User: The target is a NADAR domain-containing protein from Bacteroidales.

Target sequence: MNFYSIAPFIQEFYPEYYSIETYPVSECVAIRKVKEFWGILGNFAPTPIVINNVTFKTSELLFQLMKFKDEEPVKAVFSANNPKMTTKHWEKTHRREDWGKIIVDAMKFCLTKKYEQSEDFRKELERSKGKYIVEDQTSFPKKTPDTWGVKQQGDNYVGPNLLGRLLMELRDNGKLEYKLPDDAFTFLQYLK

Starting minibinder: SSDEPLTPEEDIAFEIVYHLMLRLQKATDPEIRAELKAEIRALLKAYPDVFPDMEEEVDEMNAQ

This is the structural model for those sequences.
Amino acid sequence: MNFYSIAPFIQEFYPEYYSIETYPVSECVAIRKVKEFWGILGNFAPTPIVINNVTFKTSELLFQLMKFKDEEPVKAVFSANNPKMTTKHWEKTHRREDWGKIIVDAMKFCLTKKYEQSEDFRKELERSKGKYIVEDQTSFPKKTPDTWGVKQQGDNYVGPNLLGRLLMELRDNGKLEYKLPDDAFTFLQYLK
Amino acid sequence: SSDEPLTPEEDIAFEIVYHLMLRLQKATDPEIRAELKAEIRALLKAYPDVFPDMEEEVDEMNAQ
């Protein structure tokens, strides 16, 4: 497998997460589809987050919106029938230039809010105690996992597993430490 | 939520699907909607690396 699946900005700004991890399959809980067992741990689970009276249906939506500071992409993504595609379109030209410096802190923020606001998430996270948590991308067509997940190789899951690592930190420590710039929440002013 | 760059061919395919989805949102004619959905589904299957998470959303479009 190729180590180039970890974004270079992780090496520079988040070196503690710049590694390929290996987990025995038998010692893991695996996040796959929302409807499957452990799906509540994933970012697409319907565990709403409320910030300043704005409701984000999923932690994924909140995370994607944090990429933008401009009104047009923010409103487009928030109201889109397909937020994933709308984000991918707008991020080519309007993603905040410092995203690589804050991407992990942004995810930590989203997971922290989910933890504070969702009893189902807290209970599911507690049920995973004693096991590794992985985002299982084995079914994805690409041969290697992205920065957030793993793929199965024989009796092991292998990959950066950044989502799983953050979830385990949150579970085991009860909190995540993060720091965001003063303008991290500019997007909120365009949402009602 | 990968930040991996698309090849030029993949980027073209992505933008075509994106704009087809926008047209589908505005279309009310059932025949036009069916044609748009068929085009979208064909591209999703042809470029699975570009659209790995989109099958559920395409299925929801077909159910409507």
């Amino acid at each position: 497998m190729n180590f180039y699946s970890i974004a270079p900005f992780i090496q520079e700004f988040y070196p503690e997460y710049y590694s390929i991890e290996t987990y025995p399959v038998s010692e893991c809980v695996a996040i796959r589809k929302v409807k499957e067992f452990w799906g509540i741990l994933g970012n697409f689970a319907p565990t709403p987050i409320v910030i300043n009276n704005v409701t984000f249906k999923t932690s994924e939506l909140l995370f994607q919106l944090m990429k933008f500071k401009d009104e047009e992409p923010v409103k487009a993504v928030f109201s889109a029938n397909n937020p994933k595609m709308t984000t991918k379109h707008w991020e080519k030209t309007h993603r905040r230039e410092d995203w690589g410096k804050i991407i992990v802190d942004a995810m930590k923020f989203c997971l922290t809010k989910k933890y504070e606001q969702s009893e189902d998430f807290r209970k599911e996270l507690e049920r995973s105690k004693g096991k590794y948590i992985v985002e299982d991308q084995t079914s994805f067509p690409k041969k290697t996992p992205d920065t957030w997940g793993v793929k199965q190789q024989g009796d092991n899951y292998v990959g950066p597993n950044l989502l799983g690592r953050l979830l385990m930190e949150l579970r085991d420590n009860g909190k995540l430490e993060y720091k965001l710039p003063d303008d991290a929440f500019t997007f909120l002013q365009y949402l009602k | 939520s990968s930040d991996e760059p698309l090849t030029p061919e993949e980027d073209i395919a992505f933008e075509i699907v994106y704009h087809l989805m926008l047209r589908l949102q505005k279309a009310t004619d059932p025949e036009i909607r069916a044609e748009l959905k068929a085009e979208i589904r064909a591209l999703l299957k042809a470029y699975p690396d570009v659209f790995p998470d989109m099958e559920e959303e395409v299925d929801e479009m077909n159910a409507q």

Advisor: Nothing here is measured in a lab: the structures and the effects of mutations are all computed predictions.

User: The first candidate changes the binder by Phe51Tyr, Asp53Phe and Glu57Ser. The old residues touch the target's Met85, Phe140 and Asn82, respectively. What happens?

Advisor: Predicted affinity is higher, and this becomes the parent. Tyr51 rests on target Pro141, Phe53 lies against Lys88, and Ser57 keeps a hydrogen bond to Asn82. The new ring may suit lysine's hydrocarbon stem, though the mutations share the credit.

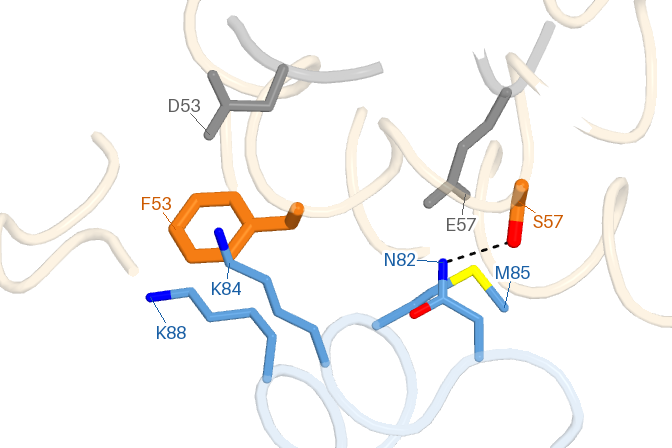
Asp53Phe and Glu57Ser near target Asn82, Lys84, Met85 and Lys88, with old side chains gray, new ones orange and target residues blue. In every panel, a dashed line is a polar contact in that particular model; only those that persist from model to model count as bonds in the text.

User: What about Tyr51Phe, Phe53Asp and Gln64Asn? The rings touch target Pro141 and Lys88, while Gln64 has no stable contact.

Advisor: This is a predicted loss. The binder shifts, Phe51 grazes target Met85, and Asp53 forms a salt bridge with Lys84, apparently too little to replace the ring packing.

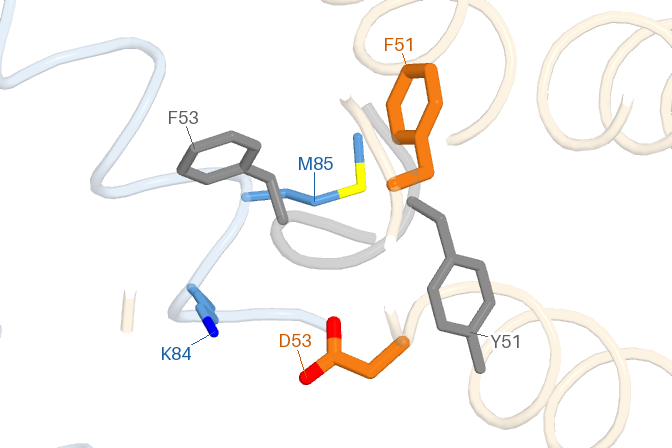
Phe53Asp and Tyr51Phe beside target Lys84 and Met85.

User: And Tyr51Phe and Phe53Asp with Ser2Asp? Ser2 has a backbone hydrogen bond to target Asp146.

Advisor: Predicted affinity is lower. The binder moves again, with Phe51 on target Met85, Asp2 brushing Asp146, and Asp53 brushing Lys33 and Phe140. The shared reversions suggest that Tyr51, Phe53 or both matter.

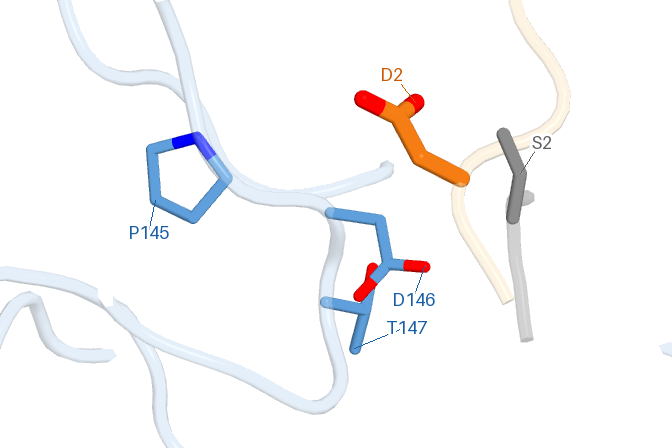
Ser2Asp near target Pro145, Asp146 and Thr147.

User: Next come Glu15Trp, Gln25Leu and Asp49Glu. Glu15 bonds to target His89 and Lys92, Gln25 touches Asn81, and Asp49 skims Lys142.

Advisor: They are expected to reduce affinity. Leu25 still touches target Asn81 and Glu49 gains a salt bridge to Lys142, but Trp15 finds no lasting partner. Losing Glu15's polar bonds probably outweighs the gain.

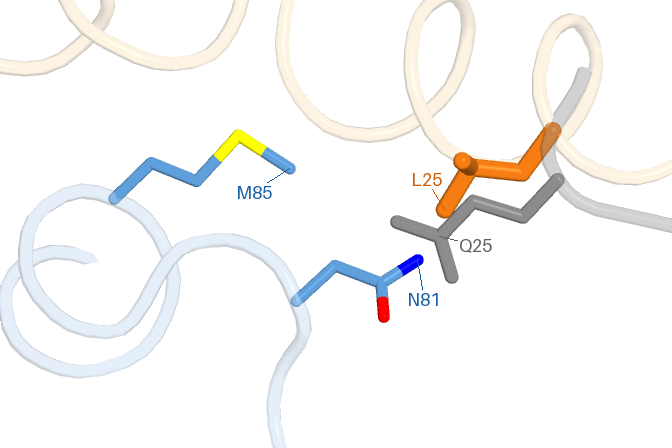
Gln25Leu beside target Asn81 and Met85.

User: What does Glu56Tyr do alone? Glu56 sits against target Phe44.

Advisor: It brings a predicted gain and is carried forward. Tyr56 covers target Phe44, Asn81 and Asn82, while binder Phe53 adds contacts with Asn82 and Lys84. A broad ring likely fits this partly aromatic patch better than a carboxylate.

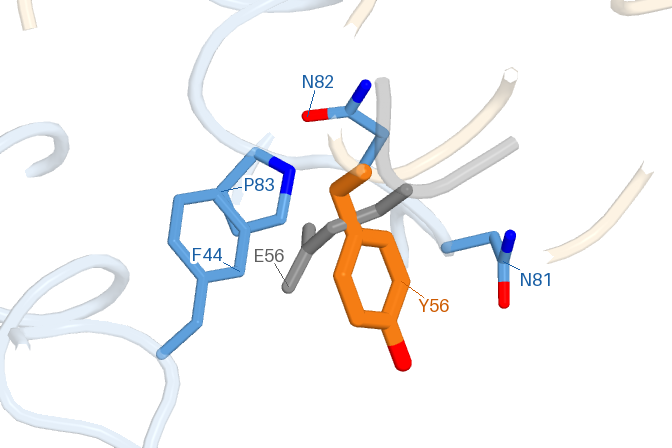
Glu56Tyr with target Phe44, Asn81, Asn82 and Pro83.

User: How about Asp11Glu, Gln25Glu and Glu35Ala? Asp11 pairs with target Lys92, Gln25 now only grazes Asn81, and Glu35 has no regular partner.

Advisor: The set is expected to enhance affinity and becomes the parent. Glu11 bridges both Lys88 and Lys92 on the target, plausibly through its longer reach, though its effect isn't isolated. Glu25 skims target Asn81 and Met85, Ala35 stays clear, and Tyr51 gains a hydrogen bond to target Lys33.

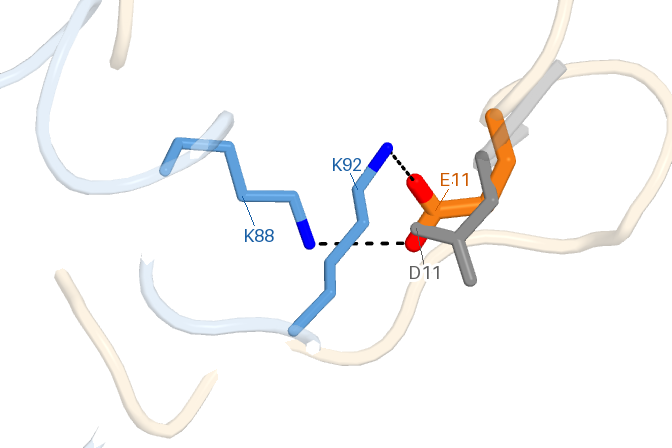
Asp11Glu beside target Lys88 and Lys92.

User: Consider Phe14Trp, Asp49Ser and Glu55Phe. Phe14 lies against target Met85, Lys88 and His89, Asp49 now pairs with Lys142, and Glu55 pairs with Lys33 and touches Phe140.

Advisor: The predicted loss is large. Trp14 keeps those contacts and adds target Lys92, but Ser49 and Phe55 disengage. Giving up the salt bridges is a likely cause.

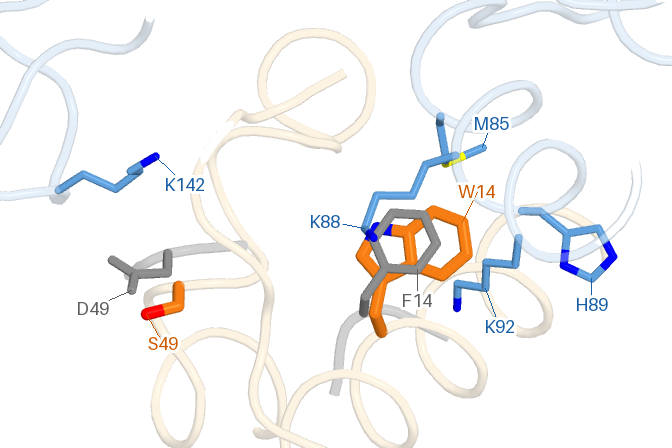
Phe14Trp and Asp49Ser with target Met85, Lys88, His89, Lys92 and Lys142.

User: What if Asp49Ser comes with Phe14Gln and Phe53Leu? Phe53 touches target Lys88 and has a backbone hydrogen bond to Asn82.

Advisor: Predicted affinity falls sharply. Gln14 touches target Lys88 and hydrogen-bonds to Lys92, but leaves Met85 and His89. Ser49 and Leu53 make only glancing contacts, and the binder shifts, perhaps for want of its rings.

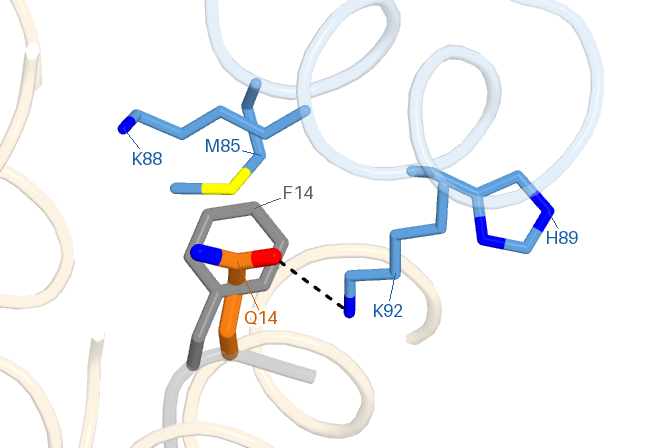
Phe14Gln among target Met85, Lys88, His89 and Lys92.

User: And Glu11Ala, Tyr56Leu and Asp59Glu? Glu11 pairs with target Lys88 and Lys92, Tyr56 covers Phe44, Asn81 and Asn82, and Asp59 pairs with Lys33.

Advisor: These are expected to reduce affinity greatly. Glu59 keeps its salt bridge, but Ala11 loses both lysines and Leu56 holds only target Asn82. Either loss could be responsible.

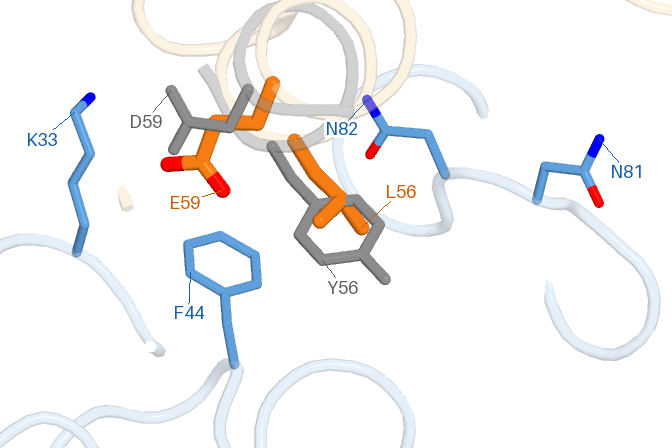
Tyr56Leu and Asp59Glu with target Lys33, Phe44, Asn81 and Asn82.

User: What about Glu25Asp alone? Glu25 lightly touches target Asn81 and Met85.

Advisor: Predicted affinity drops. Asp25 only skims target Asn81. The charge is unchanged, so reach may matter, though such faint contacts explain little.

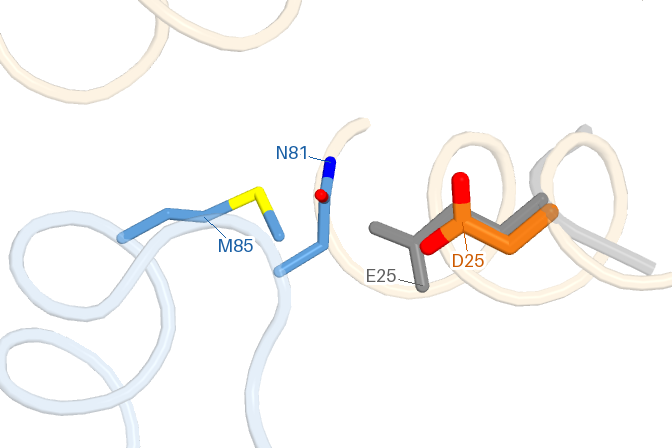
Glu25Asp near target Asn81 and Met85.

User: Now take Phe14Lys, Glu55Arg and Tyr56His. The old residues meet the target around Met85, Lys33 and Phe44, respectively.

Advisor: A large loss is predicted, and the binder cannot be placed reliably, so its contacts are unknown. Positive charges facing the target's lysines could plausibly repel them.

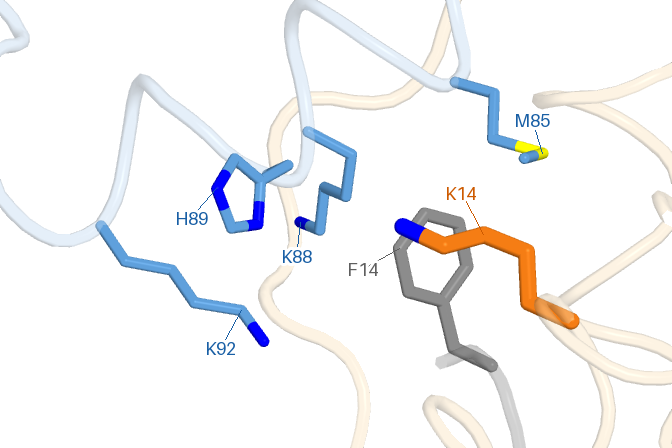
Phe14Lys with target Met85, Lys88, His89 and Lys92.

User: What does Ser57Thr do? Ser57 hydrogen-bonds to target Asn82.

Advisor: Predicted affinity is much lower. Thr57 keeps that bond, but binder Tyr18, Tyr51 and Glu60 lose their contacts with target Thr86, Lys33 and Asn81, respectively. The branched side chain may disturb the helix or its seating.

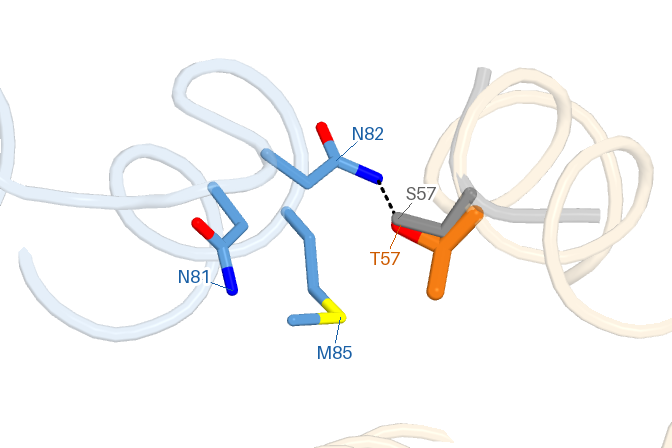
Ser57Thr beside target Asn81, Asn82 and Met85.

User: How do Met21Tyr, Pro52Tyr and Phe53His fare? Met21 touches target Met85, Pro52 meets Lys84 and Phe140, and Phe53 meets Asn82 and Lys88.

Advisor: They give a large predicted loss. Tyr21 and Tyr52 keep the old contacts, and His53 retains only target Lys88. Binder Tyr51 and Glu55 lose their bonds to target Lys33, suggesting that their helix sits less well.

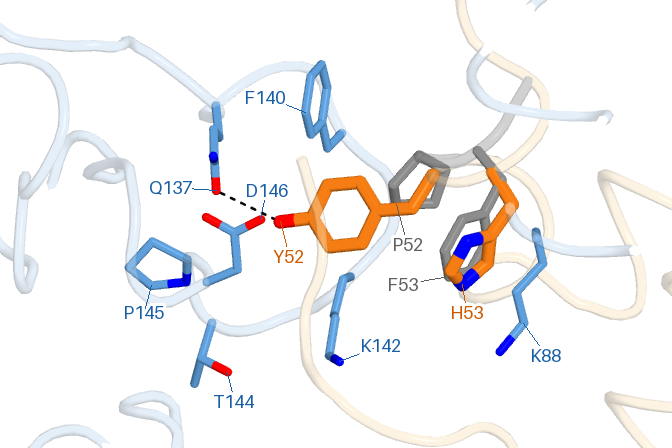
Pro52Tyr and Phe53His with target residues including Lys88, Phe140 and Lys142.

User: And Glu25Thr, at that light contact with target Asn81 and Met85?

Advisor: It is expected to reduce affinity. Thr25 makes no persistent contact. As with aspartate, a shorter side chain may simply not reach.

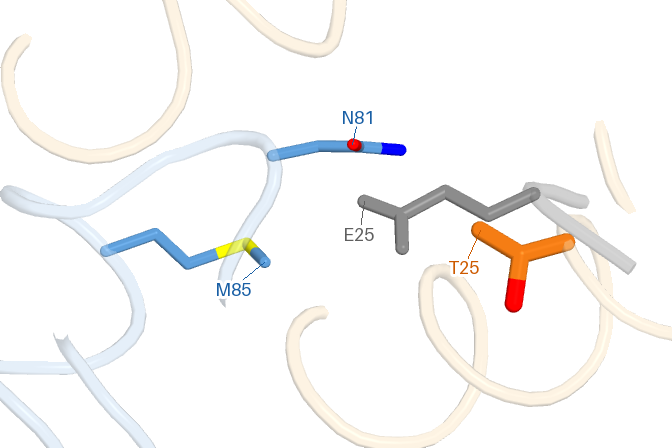
Glu25Thr near target Asn81 and Met85.

User: What about Pro52Glu, Glu55Gln and Tyr56Val? Pro52 and Glu55 both touch target Phe140, Pro52 also meets Lys84, Glu55 pairs with Lys33, and Tyr56 covers the Phe44 patch.

Advisor: The result is a predicted loss. Glu52 forms a salt bridge with target Lys84, but Gln55 only brushes Asn82, which is also Val56's sole partner. The new bridge probably cannot offset leaving target Lys33, Phe44 and Phe140.

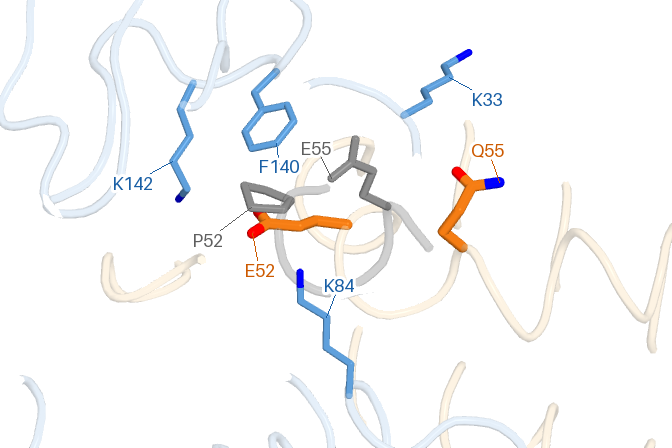
Pro52Glu and Glu55Gln with target Lys33, Lys84, Phe140 and Lys142.

User: And Met21Gln, Ser57Asp and Asp59Phe? The old residues engage target Met85, Asn82 and Lys33, respectively.

Advisor: Predicted affinity is far lower. Gln21 stays on target Met85, but Asp57 and Phe59 lose contact and the binder shifts. Those polar bonds may help hold it in place.

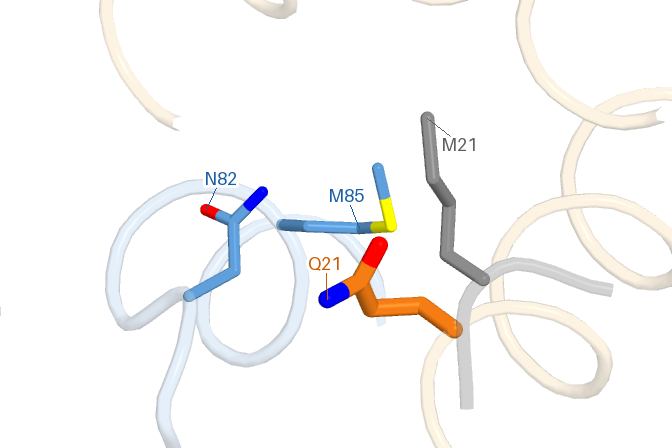
Met21Gln beside target Asn82 and Met85.

User: Which design comes out best, and what does this target want?

Advisor: The best carries Asp11Glu, Gln25Glu, Glu35Ala, Phe51Tyr, Asp53Phe, Glu56Tyr and Glu57Ser. Its predicted affinity is far above the start's, and its interface is modelled with confidence.

Final sequence: SSDEPLTPEEEIAFEIVYHLMLRLEKATDPEIRAALKAEIRALLKAYPDVYPFMEYSVDEMNAQ

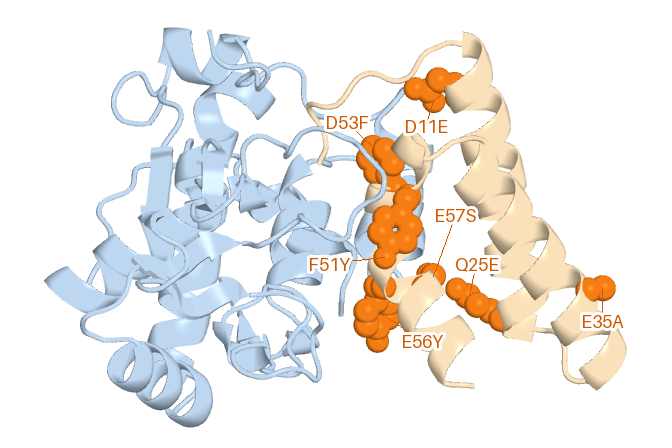
The final complex, with the target pale blue, the binder pale orange and side chains that differ from the start as orange spheres.

The predictions favor aromatic packing flanked by acids. Binder Phe14 and Tyr18 cover the target helix around Met85 and His89. Tyr51 rests on target Phe140 and Pro141, Phe53 on Lys88, and Tyr56 on Phe44, Asn81 and Asn82. Acids at binder positions 11, 15, 49, 55 and 59 pair with target Lys88, Lys92, Lys142 and Lys33.

The clearest evidence comes from single mutations, which favor tyrosine over glutamate at binder position 56, serine over threonine at 57, and glutamate over aspartate or threonine at 25. Combined mutations argue, less directly, against shrinking the rings, removing those acids or placing positive charges opposite the target's lysines.